The binder covered a short helix on a single-stranded DNA-binding protein from Tolypothrix sp. NIES-4075, along with the strands and loops beside it.

Target: MNYINKVMLVGRCGQEPDLKYFESGAVKGSMSIAVRLPYRSEQALWFDLVAWGNQAVVIGNYVRKGTQIAITGEFGFDRYMHHLYYFQQI

Starting nanobody (VHH): QVQLVESGGGLVQPRGSLRLSCAASGFTPSILMMSWYRQAPGKEREMVSTILIGRGSTNYSDSVKGRFTISRDNAKNTVYLHMNSLKPEDTAVYYCNALLYNSSPWGQGTQVTVSS

Numbering runs sequentially along each chain, not by an antibody scheme. All structures and effects here came from comparing computed models, and none was measured. Each variant was built on, and judged against, the best design so far, called the incumbent.

## Variant 1

With serine 30 to glycine, glycine 54 to leucine, serine 57 to glycine and tyrosine 101 to proline, the nanobody was predicted to bind about the same. In CDR2, Leu54 added packing against target Asn61 and Tyr62, and in CDR3, Pro101 kept the backbone hydrogen bond to target Asn54. Binder positions 30 and 57 had no stable contacts before or after. The starting design stayed.

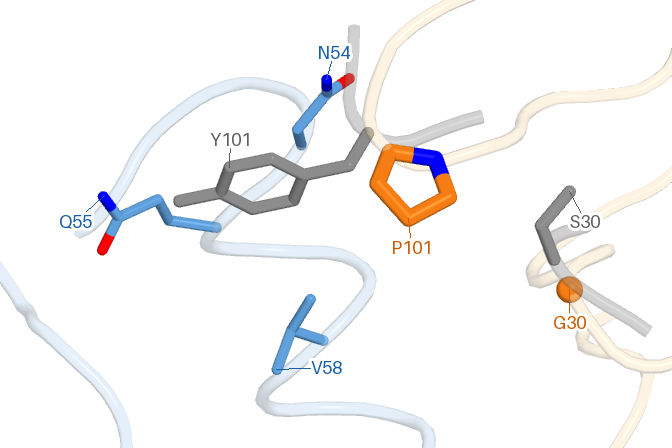
Tyrosine 101 to proline and serine 30 to glycine with target Asn54, Gln55 and Val58; old side chains are gray, new ones orange and target residues blue. Only one of the repeated predictions is pictured each time, with dashes for its possible hydrogen bonds; a bond that most other predictions lack is treated as absent in the text.

## Variant 2

Once leucine 32 to phenylalanine, methionine 33 to isoleucine, leucine 100 to isoleucine and tyrosine 101 to glutamine were made, binding was expected to be far poorer. In CDR1, Leu32 had hydrogen-bonded through its backbone to target Asn61, and Met33 had rested on target Val57. The variant had no reliable pose, so no single cause could be identified, and it was dropped.

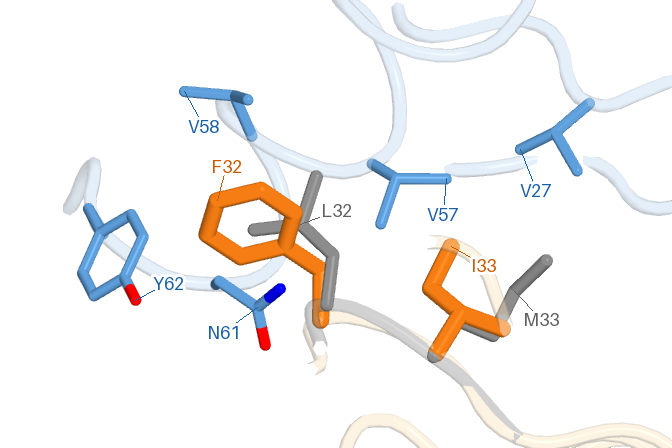
Leucine 32 to phenylalanine and methionine 33 to isoleucine, overlaid on the earlier pose near target Val57, Val58 and Asn61.

## Variant 3

For leucine 99 to methionine, predicted binding improved on the incumbent. This CDR3 residue kept its packing against target Asn54 and Val57 and now reached Gly53 too, perhaps because a longer, unbranched side chain fitted the start of the helix better. Binder Met47 also gained a backbone hydrogen bond with target Glu23. Met99 was carried forward.

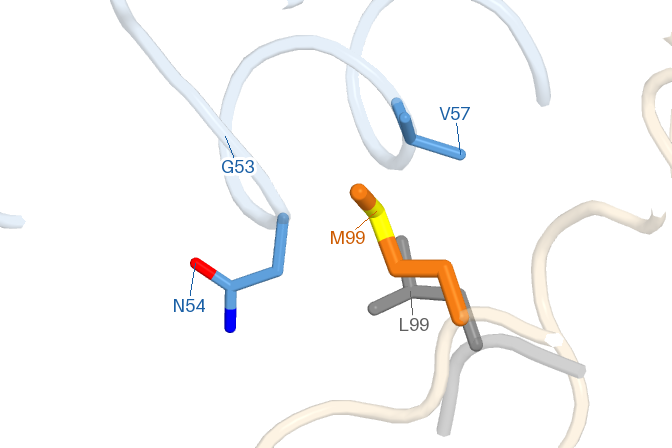
Leucine 99 to methionine with target Gly53, Asn54 and Val57.

## Variant 4

Modelling leucine 100 to glycine gave improved binding. Both residues only grazed target Asn54, so the contacts did not explain the gain. Less bulk or more flexibility may have helped CDR3 settle. Gly100 was kept.

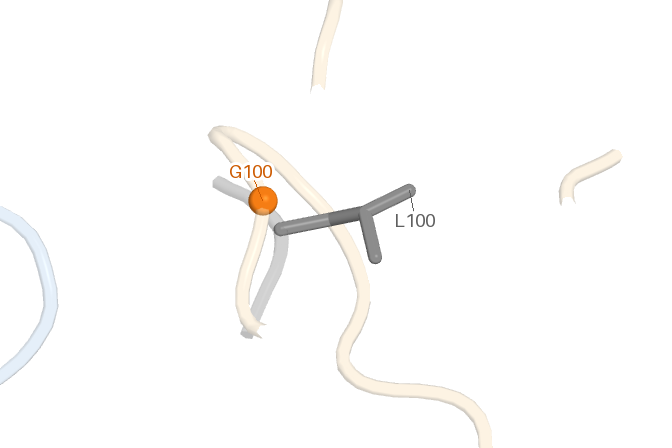
Leucine 100 to glycine, with no target residue near enough to draw.

## Variant 5

Following leucine 32 to asparagine, glycine 54 to alanine, asparagine 59 to aspartate and tyrosine 101 to aspartate, the nanobody was predicted to bind more tightly. Binder positions 32 and 101 gave up packing on target Val58, and both new polar side chains hydrogen-bonded to target Asn54. Ala54 added packing against target Asn61 and Tyr62, while Asp59 largely withdrew from target Tyr21.

Elsewhere, binder Met33 met Tyr21, and framework Tyr37 bonded to the backbone of target Phe22 and packed against Glu23. This comparison could not divide the credit, and all four substitutions entered the incumbent.

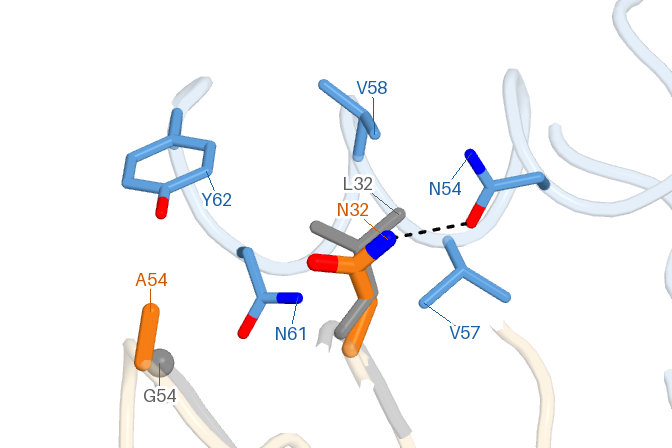
Leucine 32 to asparagine and glycine 54 to alanine with target Asn54, Val58, Asn61 and Tyr62.

## Variant 6

When threonine 50 to arginine, leucine 52 to valine, isoleucine 53 to valine and aspartate 59 to glutamate were introduced, the modelled complex was far weaker. Binder Thr50 had lain against target Tyr21, and Leu52 against Leu19, Gly60 and Asn61. Arginine may have crowded the first site, or valine underfilled the second, but no dependable pose emerged to show it. The incumbent stood.

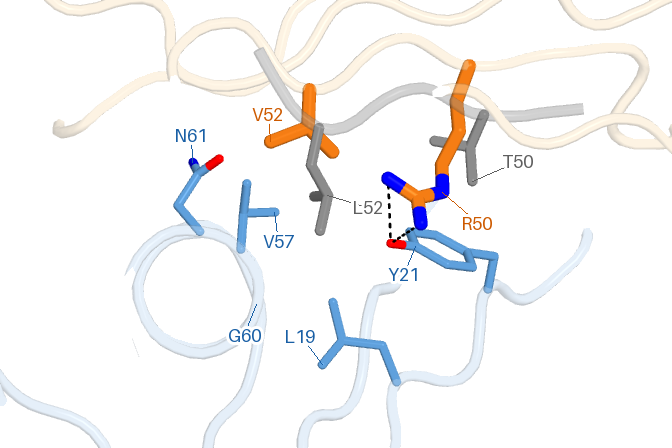
Leucine 52 to valine and threonine 50 to arginine with target Leu19, Tyr21, Gly60 and Asn61.

## Variant 7

The variant combining leucine 52 to proline, isoleucine 53 to methionine, alanine 54 to methionine and aspartate 101 to asparagine was predicted to bind far worse. It could not be placed with confidence and was discarded. Proline restricts the backbone and might have distorted CDR2 where it had met target Leu19 and Asn61, though the other substitutions could also have contributed.

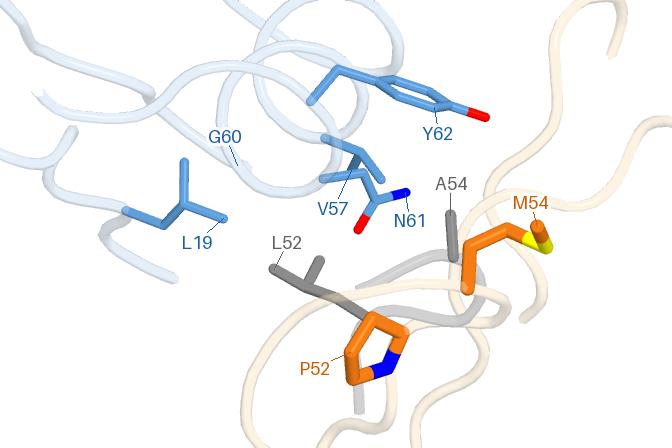
Leucine 52 to proline and alanine 54 to methionine with target Leu19, Gly60, Asn61 and Tyr62.

## Variant 8

With arginine 55 to serine, binding was expected to be poorer. This CDR2 arginine had formed a salt bridge with target Glu16, bonded to the Gly60 backbone and packed against Asn61 and Arg64. Serine kept only the Asn61 contacts. Arginine's reach and charge apparently outweighed any repulsion from target Arg64, and it was retained.

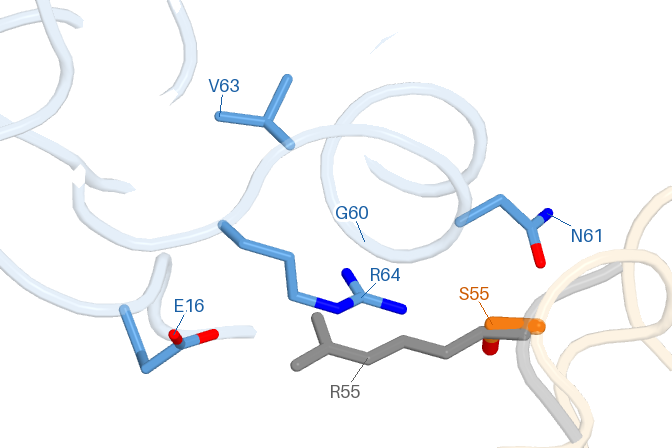
Arginine 55 to serine with target Glu16, Gly60, Asn61 and Arg64.

## Variant 9

For proline 29 to serine, predicted binding was essentially unchanged. Neither residue made a lasting contact with the target from this CDR1 position, and proline stayed.

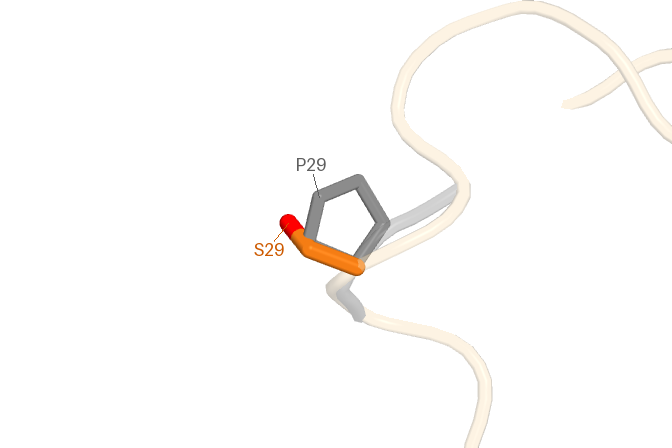
Proline 29 to serine, with no target residue close by.

## Variant 10

Modelling asparagine 102 to glycine gave about the same binding. This CDR3 position had no consistent target contact in either form, so there was probably little to lose. The incumbent was kept.

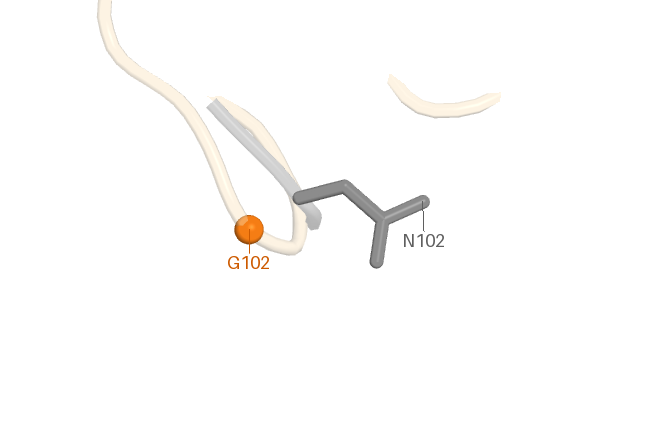
Asparagine 102 to glycine, too far from the target for any of its residues to appear.

## Variant 11

Following serine 30 to glycine, asparagine 32 to leucine, aspartate 59 to asparagine and aspartate 101 to proline, the nanobody was predicted to bind less tightly. Leu32 packed against target Val57 and Val58, and Asn59 against Tyr21. However, positions 32 and 101 lost their hydrogen bonds to target Asn54, and binder Tyr37 lost its contacts with Phe22 and Glu23. The added packing and a backbone bond from binder Gly100 to Asn54 seemingly did not compensate. None of these substitutions was kept.

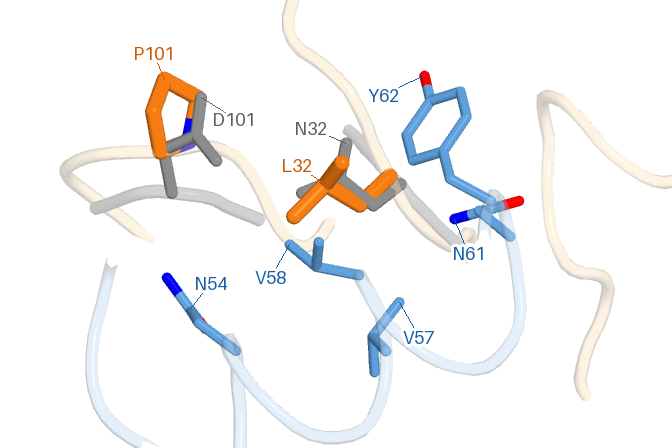
Asparagine 32 to leucine and aspartate 101 to proline with target Asn54, Val57 and Val58.

## Variant 12

When asparagine 32 to valine was introduced alone, the modelled complex was weaker. Valine kept the backbone bond to target Asn61 and packed against Val57, but its side chain could not hydrogen-bond to target Asn54. Binder Asp101 lost its bond to that residue too, although Gly100 gained one. This suggested that a polar partner for Asn54 was worth more here than hydrophobic contact, and Asn32 stayed.

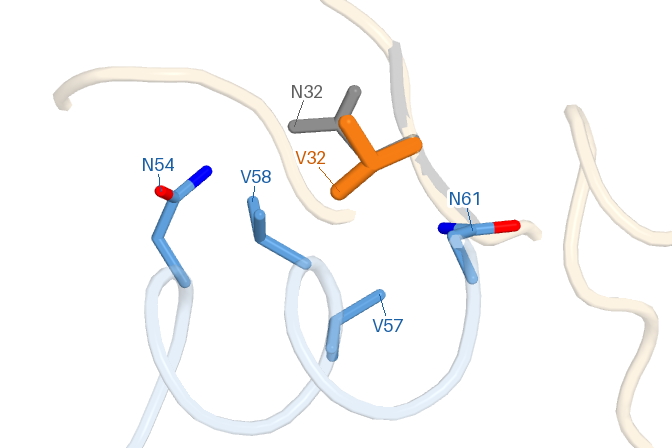
Asparagine 32 to valine with target Asn54, Val57, Val58 and Asn61.

## Variant 13

The variant with isoleucine 53 to leucine, arginine 55 to tyrosine, methionine 99 to leucine and aspartate 101 to tyrosine was predicted to bind far worse. Tyr55 hydrogen-bonded to target Arg64 but gave up the Glu16 salt bridge and the Gly60 bond. Tyr101 only brushed target Asn54, and binder Leu52 lost contact with Asn61. Positions 53 and 99 touched the same residues as before. As in variant 8, losing arginine probably contributed, and the set was rejected.

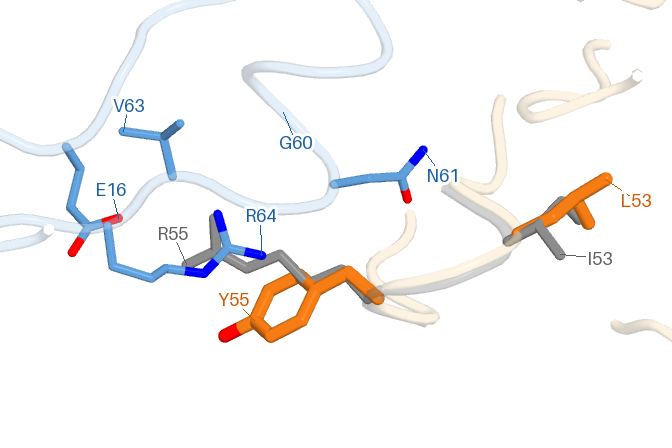
Arginine 55 to tyrosine and isoleucine 53 to leucine with target Glu16, Gly60, Asn61 and Arg64.

## Variant 14

With methionine 99 to phenylalanine, binding was expected to be poorer. Methionine had packed against target Val27, Gly53, Asn54 and Val57. The ring exchanged Asn54 for Gly25, and binder Tyr37 lost its hold on target Phe22 and Glu23. A rigid, bulky side chain may have nudged the framework away from that part of the target. Met99 remained.

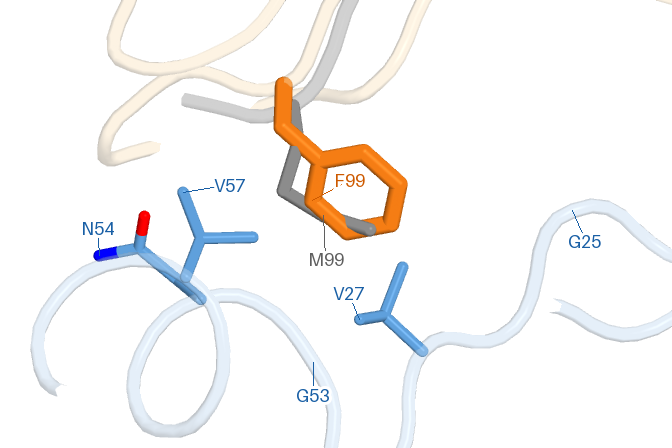
Methionine 99 to phenylalanine with target Gly25, Val27, Gly53, Asn54 and Val57.

## Variant 15

For asparagine 32 to valine, leucine 52 to asparagine, aspartate 59 to phenylalanine and aspartate 101 to asparagine, predicted binding deteriorated sharply. No trustworthy pose was found. Val32 had already been unfavorable alone, and a polar residue at 52 may have been a poor match for target Leu19. The incumbent held.

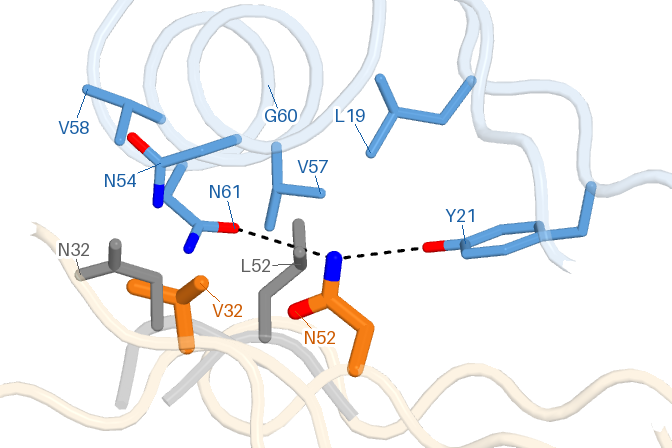
Leucine 52 to asparagine and asparagine 32 to valine with target Leu19, Asn54, Gly60 and Asn61.

## Variant 16

Modelling aspartate 101 to arginine gave roughly unaltered binding. The charge was reversed and the hydrogen bond to target Asn54 faded to a glancing contact, so neither seemed essential. By inference, the bond from binder Asn32 was the more valuable of the two. Asp101 stayed.

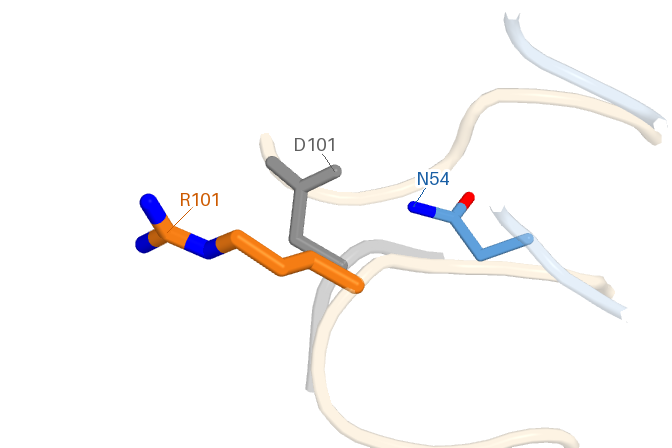
Aspartate 101 to arginine with target Asn54.

## Variant 17

Following glycine 100 to serine, the nanobody was predicted to bind about as tightly as the incumbent. Serine, like glycine, hardly reached target Asn54. Small size, more than glycine's particular flexibility, may therefore have been what suited this position. Gly100 was retained.

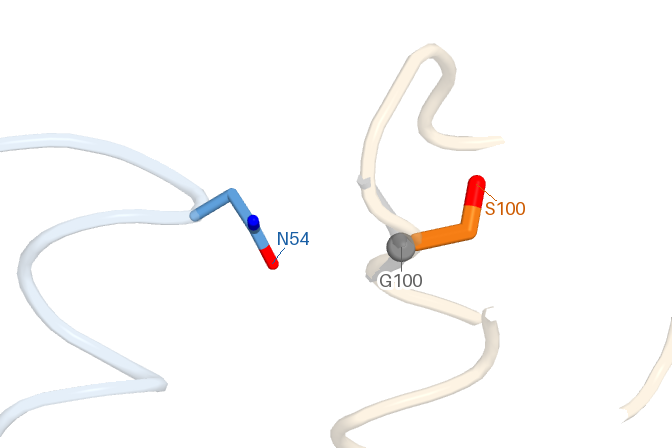
Glycine 100 to serine with target Asn54.

## Variant 18

When asparagine 32 to leucine, aspartate 59 to asparagine, methionine 99 to leucine and glycine 100 to leucine were introduced, the modelled complex was weaker. All four restored starting residues. Leu32 traded the hydrogen bond to target Asn54 for packing on Val58, and Leu99 no longer reached Val27 or Gly53. Binder Met33 left target Tyr21, and Tyr37 left Phe22 and Glu23. Gains, including backbone bonds to Asn54 from binder positions 100 and 101, apparently fell short, and the variant was dropped.

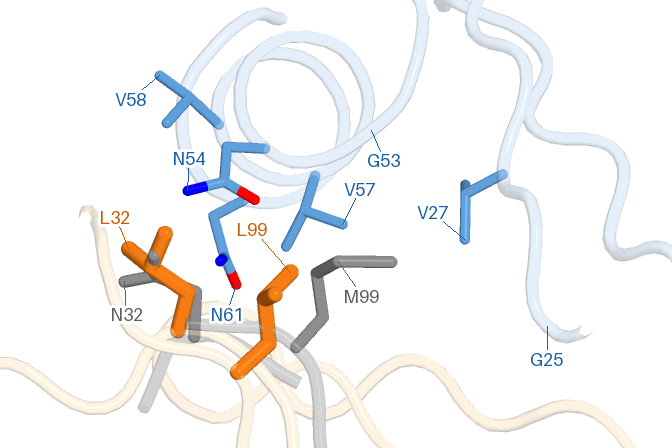
Methionine 99 to leucine and asparagine 32 to leucine with target Val27, Gly53, Asn54 and Val58.

## The final design and the target's preferences

The best design overall was variant 5, carrying Asn32, Ala54, Asp59, Met99, Gly100 and Asp101. Its interface was modelled with confidence, and its predicted binding was far better than that of the start.

Final sequence: QVQLVESGGGLVQPRGSLRLSCAASGFTPSINMMSWYRQAPGKEREMVSTILIARGSTDYSDSVKGRFTISRDNAKNTVYLHMNSLKPEDTAVYYCNAMGDNSSPWGQGTQVTVSS

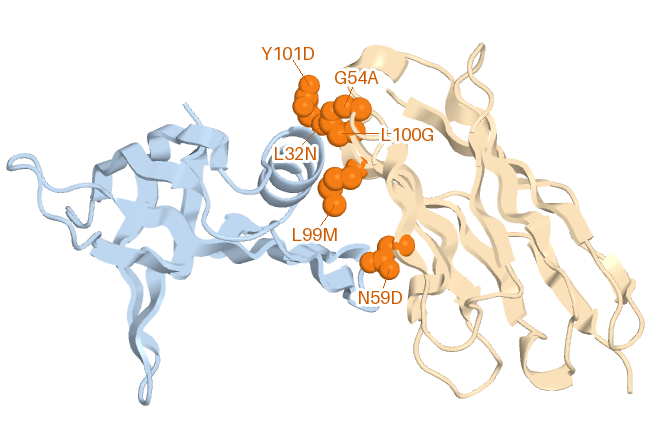
The final complex, with the target pale blue, the binder pale orange and side chains that differ from the start as orange spheres.

The predictions favored a binder that gripped the target helix at both ends. At one end, they preferred asparagine at binder position 32 to hydrogen-bond with target Asn54, flexible methionine at 99 against Val27, Gly53 and Val57, and a small residue at 100. At the other, they preferred arginine at 55 reaching target Glu16 and Gly60, while the backbones of binder residues 32, 54 and 55 bonded to Asn61.

Binder Leu52 covered target Leu19, and every variant replacing it lost its pose, although it was never changed alone. Binder Met33, Met47 and Thr50 packed around target Tyr21, and Tyr37 held Phe22 and Glu23. Binder positions 29, 101 and 102 tolerated the single substitutions tried. The predictions argued against a hydrophobic residue at 32, an aromatic ring at 99, removal of the arginine at 55 and, more tentatively, changes that pulled Tyr37 off the target.